Mutating a nanobody against a Neisseria meningitidis autotransporter

The nanobody covers a surface of beta strands and adjoining loops on an autotransporter domain-containing protein from Neisseria meningitidis. Hydrophobic side chains lie among polar and charged ones there, facing the binder's variable loops, CDR1, CDR2 and CDR3.

Target sequence: MGYEKYKDTEVGEKTTINVEREAFYTKAHADLTSDLGSGWYLNPWAEVKVDLNAKLKQNATVSGASSNINAKTRGWGVGVGANIGKQITDTVGIEAGPFYKHRHFKASGDFVLDGENTRVDPTKINEYGVRVGVKF

Starting nanobody: QVQLQESGGGLVQAGGSLRLSCAASGSGFAINIAGWYRQAPGKQRELVAHSINRDNTEYADSVKGRFTISRDNAKNTVYLQMNSLKPEDTAVYYCNANLVYLEGPPKNYWGQGTQVTVSS

Structure prediction before any mutation:
């Protein structure tokens, strides 16, 4: 069981846009740590994330007028990766590795734009990169 | 990736009309804030029209009463109806849109532009 909240703001010359996403979710994570010798290790991992209750809010203002969007969002995701690391001390290590995440969102709940109900169609998001971290 | 594609520009006689369209390609978003801008040769880009929703519009003084912004949310398309065109309306017209996504920060996109030329 987890909780996450995200906020961001974009400010333009005549526009201010605030985005907030709030989610309760459950996540399952599995990993292995394989000793490679001399303090080196390999740590493959995988995870699954399922949103239980999630909301998106966006407020935009233009020349004294505002648009407020409030939508339920529901999704799931999978992630995989592998870390290669080095133990620096008995309790501290430094690691880095590639990752790939896929998120799938179902169509949003209805919200009002231009006086009409609308929705965002289902969305897929792929994210990949390299992370660096400290292991305790 | 989203792209904005303008269409409907061209050459027209003074007093004529044109309808510009701006279609947002892709899926997984809705258009929140939309607007049209124009840039004449040797001049800075200026706002022509903004729309958040049908009752919250802004027009440049020079186009009030002649131009109408509208949108079709089901098609992710924004329109600019330009009537009673004058030679001083000659410019490249750009679409600008802020999009709503289910995840991630707000994003703002510009189109490539479409030429409008009004002859005497």
């Amino acid at each position: 069981m987890g909780y996450e909240k995200y906020k961001d703001t974009e400010v333009g010359e005549k526009t201010t846009i605030n985005v907030e996403r709030e989610a309760f979710y459950t996540k399952a994570h599995a990993d292995l740590t394989s000793d490679l010798g001399s303090g080196w290790y390999l740590n493959p991992w995988a995870e699954v994330k399922v949103d239980l209750n999630a909301k998106l809010k966006q407020n935009a203002t233009v020349s004294g007028a505002s648009s407020n969007i409030n939508a339920k969002t529901r999704g799931w995701g999978v992630g995989v990766g592998a870390n290669i690391g080095k133990q620096i001390t008995d309790t501290v290590g430094i690691e880095a590795g590639p990752f790939y995440k896929h998120r799938h969102f179902k169509a949003s709940g209805d919200f009002v734009l231009d006086g009409e109900n609308t929705r965002v169609d289902p969305t897929k998001i792929n994210e990949y990169g390299v992370r660096v971290g400290v292991k305790f | 990736q989203v792209q904005l594609q303008e269409s409907g520009g061209g050459l027209v006689q003074a007093g004529g009309s044109l309808r510009l369209s701006c279609a947002a390609s892709g899926s997984g978003f809705a258009i929140n804030i939309a607007g049209w801008y124009r840039q004449a040769p040797g001049k800075q880009r200026e706002l022509v029209a903004h729309s958040i929703n049908r009752d919250n519009t802004e027009y440049a003084d020079s186009v009030k009463g002649r131009f109408t912004i509208s949108r079709d949310n089901a098609k992710n398309t924004v329109y600019l109806q330009m009537n009673s065109l004058k030679p001083e309306d000659t410019a490249v017209y750009y679409c600008n849109a802020n999009l709503v996504y289910l995840e991630g920060p707000p994003k703002n996109y510009w189109g490539q532009g479409t030429q409008v030329t009004v002859s005497s």

Every structure and outcome here comes from computation, and none from measurement. Numbering runs sequentially along each chain rather than following an antibody scheme. Target residues are always labelled as such, and all others are the binder's. Each round mutates the reference, meaning the best design so far.

Round 1. Carrying G28Y+N98M+P105M, the binder forms a weaker predicted interaction than the reference. Tyr28 settles against target Asp121, Pro122 and Thr123, and Met105 against target Tyr6. Met98 adds packing but gives up the hydrogen bond from Asn98 to target Gln58, while Glu103 loses its salt bridge to target Arg103. The polar losses may outweigh the gains, though no single mutation can be blamed.

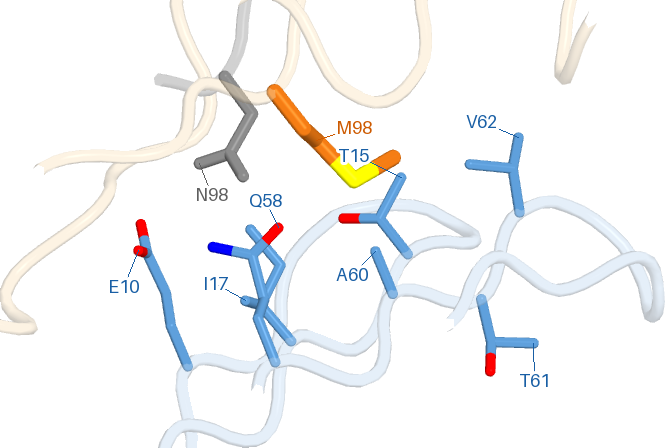
N98M near target Thr15, Ile17, Gln58 and Val62, with the old side chain gray, the new one orange and target residues blue. The close-ups each come from a single predicted structure, whose polar contacts are dashed; some don't hold up in repeat predictions, and the text doesn't count them.

Round 2. Judged against the reference, the G28Y+I31P+E58T variant's predicted hold is looser. It has no reliable bound position. Threonine cannot reproduce the salt bridge from Glu58 to target Lys14, and proline may distort CDR1.

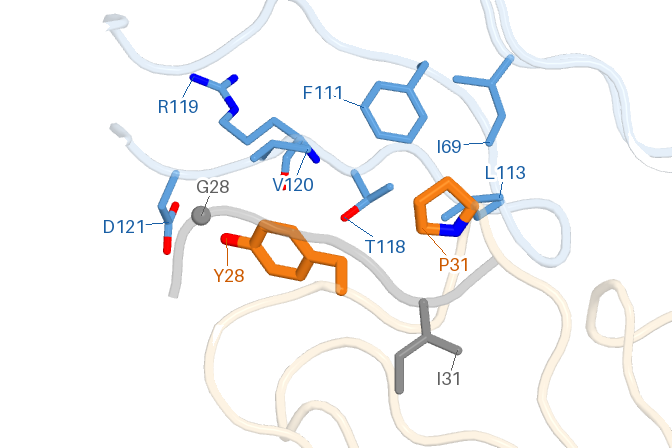
G28Y and I31P, laid onto the reference pose, near target Leu113, Val120 and Asp121.

Round 3. Engagement of the target by the P106F variant is predicted to wane. Pro106 nestles among target Asp8, Glu10, Ile17 and Val19, whereas phenylalanine keeps only the valine contact. Its ring is probably too bulky for this site.

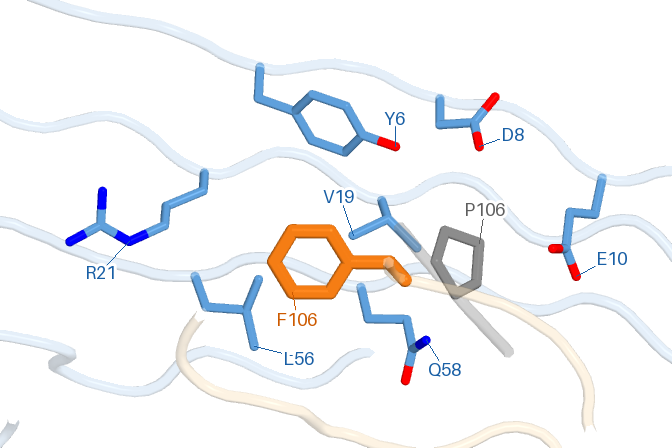
P106F near target Asp8, Glu10 and Val19.

Round 4. Carrying I33F, the binder forms a far weaker predicted interaction than the reference. Ile33 rests on target Ile17, Ala60 and Val62, but the variant cannot be placed with confidence. This hydrophobic patch seems to select for shape as well.

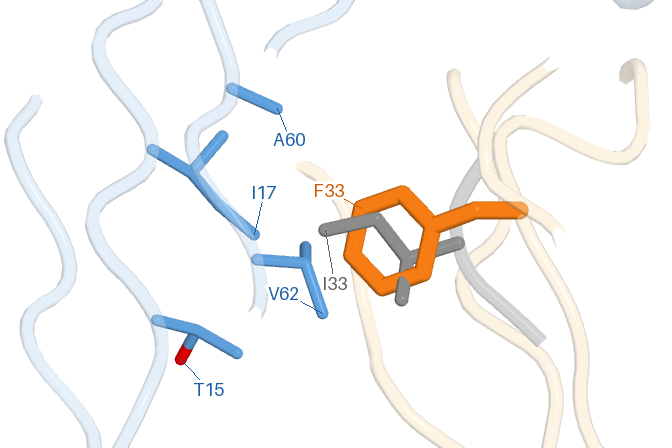
I33F near target Ile17, Ala60 and Val62.

Round 5. Against the reference, the V100I+Y101F+P105S variant's modelled hold is neither firmer nor looser. Ile100 meets target Ile69 and Phe111, while positions 101 and 105 still only graze the surface. Polar changes elsewhere may cancel: Arg54 gains a salt bridge to target Glu116 as Asn32 loses its hydrogen bond to target Ser67. The mutations are not kept.

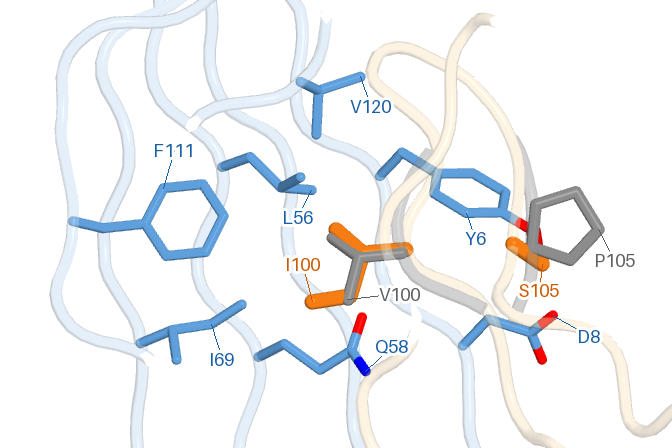
V100I and P105S near target Tyr6, Asp8, Ile69 and Phe111.

Round 6. Engagement by the R54V+N56M+L99Q+P106Y variant is predicted to fall sharply. No dependable structure emerges to explain why, although Tyr106 puts an aromatic ring where phenylalanine already fares poorly.

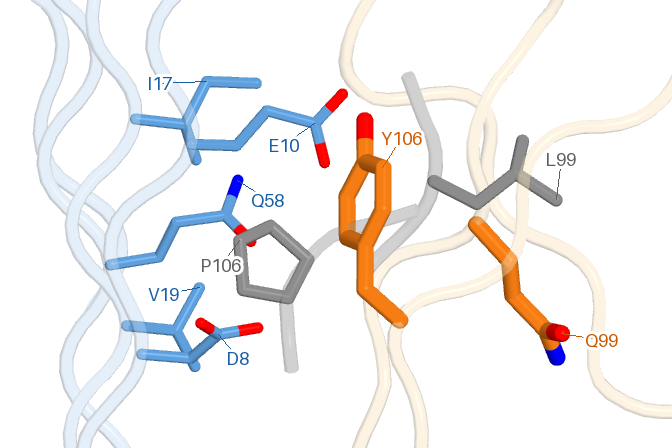
P106Y and L99Q near target Glu10, Ile17, Val19 and Gln58.

Round 7. Carrying N32Q+H50Y+R54K, the binder forms a stronger predicted interaction and becomes the reference. Asn32 hydrogen-bonds to target Ser67, but the longer Gln32 bonds to the side chains and backbones of target Gln58 and Ser67. Tyr50 extends its packing from target Val62 to Ala65, and Lys54 preserves a backbone bond to target Asp114. Glutamine's reach is a plausible contributor, though it is not tested alone.

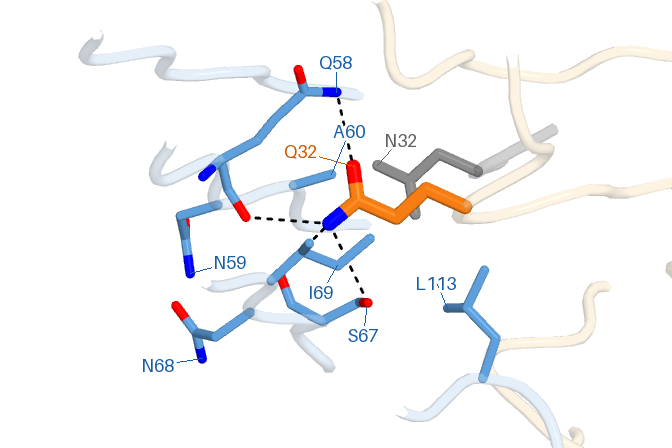
N32Q near target Gln58, Ala60, Ser67 and Ile69.

Round 8. Judged against the new reference, the Q32N+G104D+N108T variant's predicted hold is far looser. Its placement is uncertain. Shortening Gln32 probably undoes its hydrogen-bond network, and aspartate may strain the loop where the Gly104 backbone bonds to target Arg21.

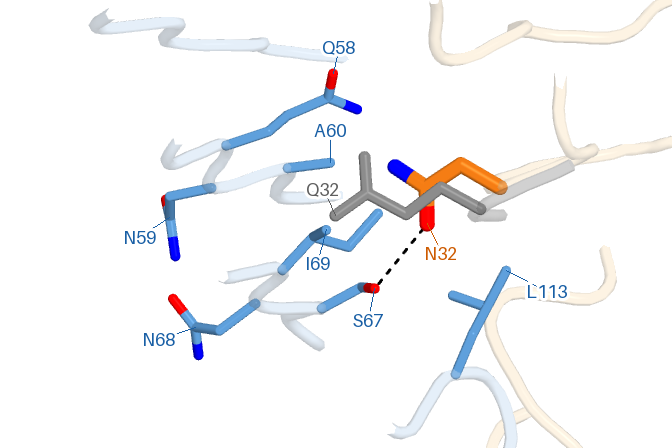
Q32N near target Gln58, Ala60 and Ser67.

Round 9. Modelled engagement by the I33M+N53K+P105Y+P106Y variant wanes. Met33 loses isoleucine's contacts with target Thr61 and Ser67, and Tyr106 loses proline's with target Asp8 and Thr9. Tyr105 finds no stable partner, and Lys53 touches target Asp114 without forming a salt bridge. Poorer fit at 33 and 106 is a reasonable reading.

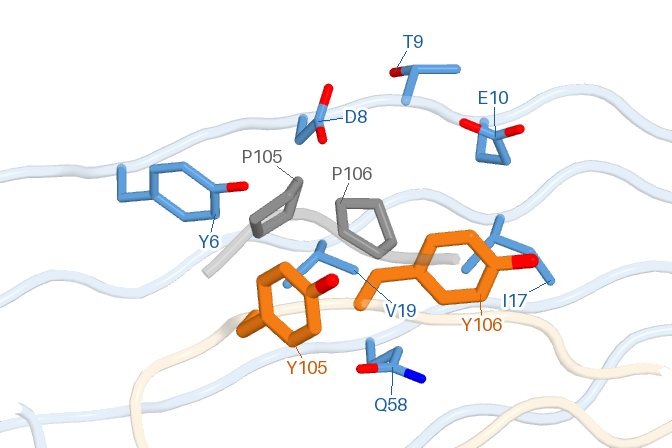
P106Y and P105Y near target Tyr6, Asp8, Thr9 and Glu10.

Round 10. Carrying V100L, the binder forms a weaker predicted interaction than the reference. Leucine keeps target Ile69 but trades target Val120 for Leu56 and Gln58. A side chain that branches next to the backbone, as valine and isoleucine do, may fit better here.

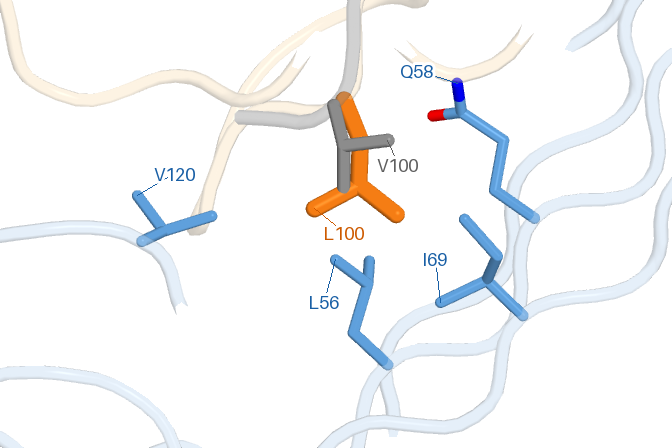
V100L near target Leu56, Gln58, Ile69 and Val120.

Round 11. Beside the reference, the Y50V+N53I+K54L+G104N variant's computed hold is far looser. Val50 no longer reaches target Ala65, and Leu54 lacks the backbone bond to target Asp114. Positions 104 and 101 lose their backbone bonds to target Arg21, suggesting that glycine's flexibility helps shape CDR3.

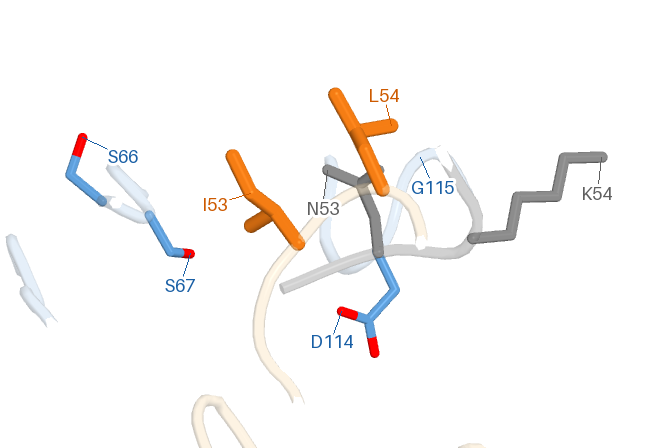
N53I and K54L near target Ser67 and Asp114.

Round 12. Engagement by the E103Y variant is predicted to intensify, and it becomes the reference. Tyrosine gives up glutamate's salt bridge to target Arg103 while staying against target Phe105 and Ile125. No new contact explains the gain, but an aromatic ring probably suits these hydrophobic neighbours better than a charge that must shed water.

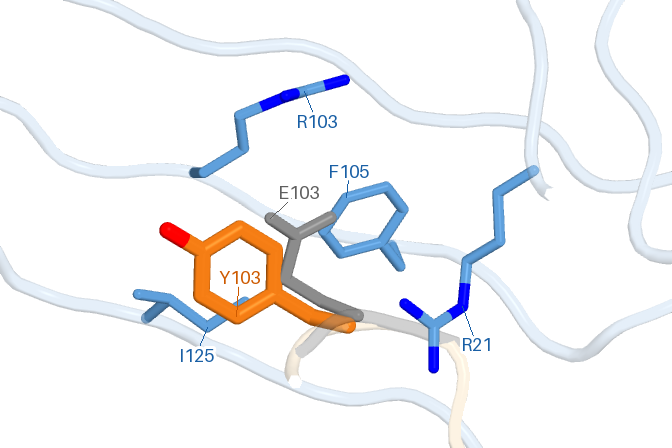
E103Y near target Arg21, Arg103, Phe105 and Ile125.

Round 13. Carrying N96D+N98R+L99P+Y103W, the binder forms a weaker predicted interaction than the reference. Arg98 adds a hydrogen bond to target Thr15, Trp103 reaches target Arg21, and Pro99 retains the backbone bond to target Gln58. Asp96 has no steady partner, and Arg71 leaves target Asp114. These contacts do not readily explain the decline.

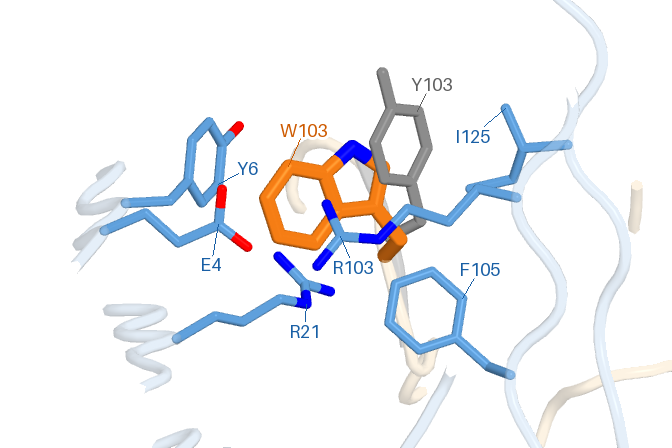
Y103W near target Arg21, Phe105 and Ile125.

Round 14. Judged against the reference, the P105R variant's predicted hold is about the same, and the mutation is not kept. Proline only brushes target Tyr6 and Asp8, whereas arginine forms salt bridges with target Asp8 and Glu10. Such pairs may yield little where water competes for the charges.

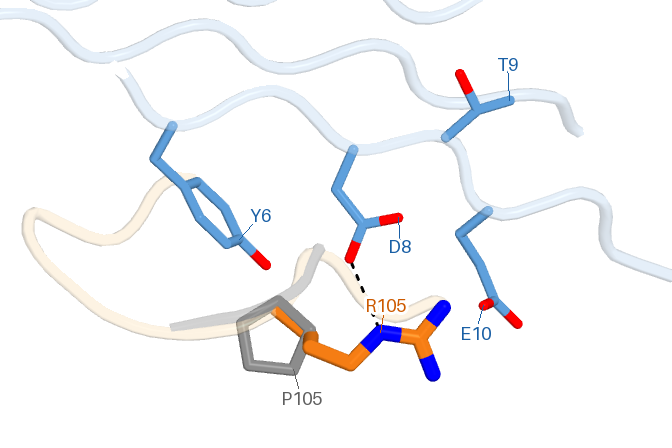
P105R near target Tyr6, Asp8 and Glu10.

Round 15. Computed engagement by the Q32V+I33L+Y103L variant drops steeply. There is no trustworthy pose to inspect. Valine cannot make glutamine's side-chain hydrogen bonds to target Gln58 and Ser67, and the leucines may fit their hydrophobic patches less well.

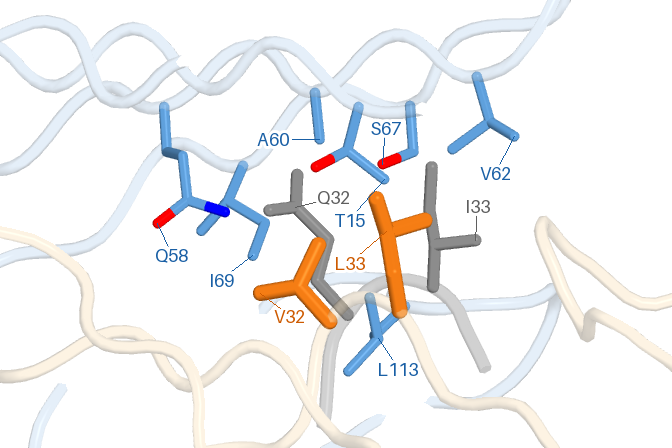
Q32V and I33L near target Gln58, Ala60, Val62 and Ser67.

Round 16. Carrying G28S+P105R+P106M, the binder forms a weaker predicted interaction than the reference. Ser28 gains hydrogen bonds to target Pro122 and Thr123, and Arg105 leans on target Tyr6. However, Met106 loses target Asp8, and Ile33 shifts from target Val62 and Ser67 toward Ile17. Bulk at 106 may again unsettle the fit.

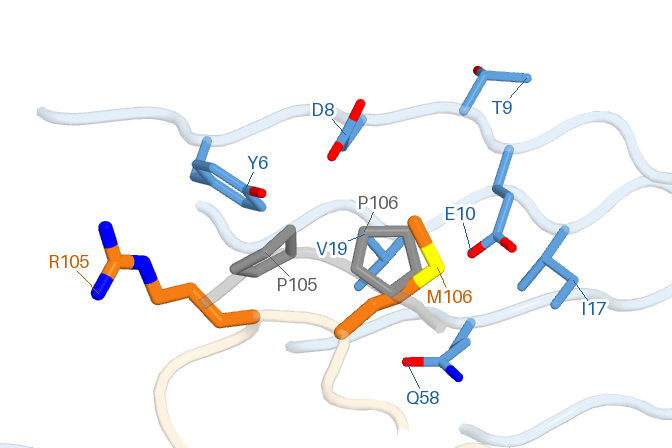
P106M and P105R near target Tyr6, Asp8, Glu10 and Ile17.

Round 17. Against the reference, the N98M+V100I+L102S+P106A variant's predicted hold is firmer, and all four mutations are kept. Unlike proline, alanine has a backbone NH, which may explain the new backbone bond from Ala106 to target Asp8. Met98 adds target Thr15, while Ile100 and Ser102 leave target Val120 for Phe111 and Thr73, respectively. Backbone bonds to target Arg21 disappear, so they are evidently dispensable. No mutation earns sole credit, and N98M and V100I also appear in earlier sets that bring no gain.

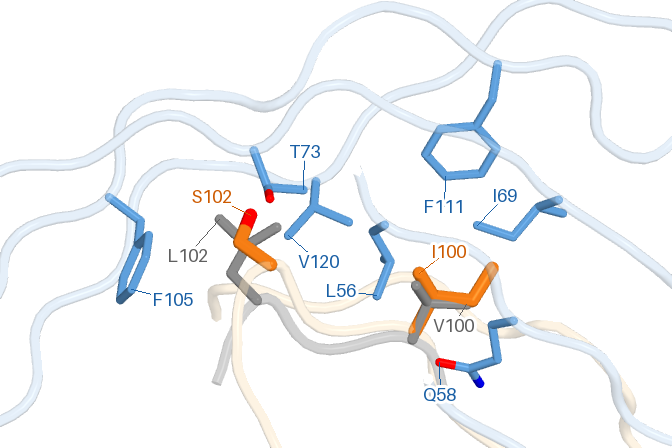
L102S and V100I near target Ile69, Thr73, Phe105 and Phe111.

Round 18. With P105R on this reference, predicted engagement persists essentially unchanged. Like proline, arginine only skims target Tyr6, Asp8 and Val19, and this time it forms no salt bridge. Framework contacts appear with target Glu13 and Lys14 as Tyr103 leaves target Tyr6 and Arg21, perhaps an even trade. Pro105 stays.

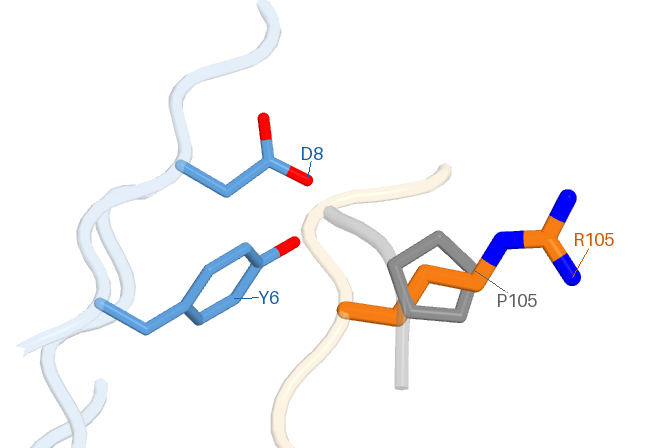
P105R near target Tyr6 and Asp8.

The best design is that of round 17, which carries N32Q+H50Y+R54K+N98M+V100I+L102S+E103Y+P106A. It has a confidently modelled interface and is predicted to bind far better than the start.

Final sequence: QVQLQESGGGLVQAGGSLRLSCAASGSGFAIQIAGWYRQAPGKQRELVAYSINKDNTEYADSVKGRFTISRDNAKNTVYLQMNSLKPEDTAVYYCNAMLIYSYGPAKNYWGQGTQVTVSS

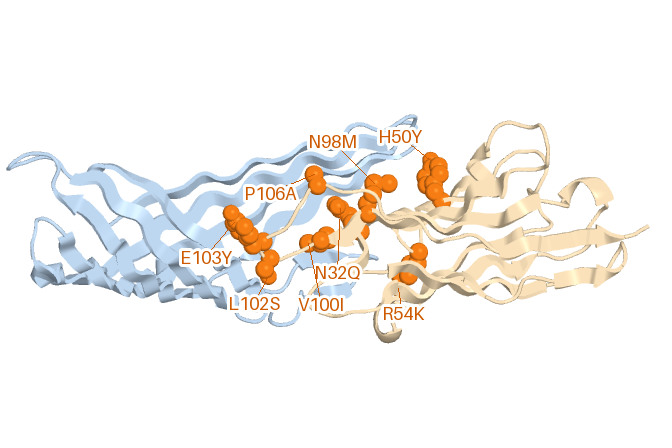
The whole final complex, with the target pale blue, the binder pale orange and side chains that differ from the start as orange spheres.

The predictions favor a binder anchored on the target surface from Gln58 to Ser67. Gln32 supplies long-reaching hydrogen bonds there, while Ile33, Tyr50 and Ile52 pack around target Val62. Asn53, Lys54, Arg71 and Asn73 offer polar and positive partners to the acidic patch at target Asp114 and Glu116.

In CDR3, they favor valine or isoleucine at 100 beside target Ile69, and tyrosine at 103 against target Phe105 and Ile125. Glycine at 104 and a small residue at 106 appear to let the loop lie close, so that its backbone can bond to target Tyr6, Asp8 and Glu10.

The predictions argue against phenylalanine at 33, leucine at 100 and bulk at 106. Shortening Gln32 or replacing Gly104 also looks costly, though that evidence comes only from combined mutations. Arginine at 105 brings no predicted benefit, even when it forms salt bridges.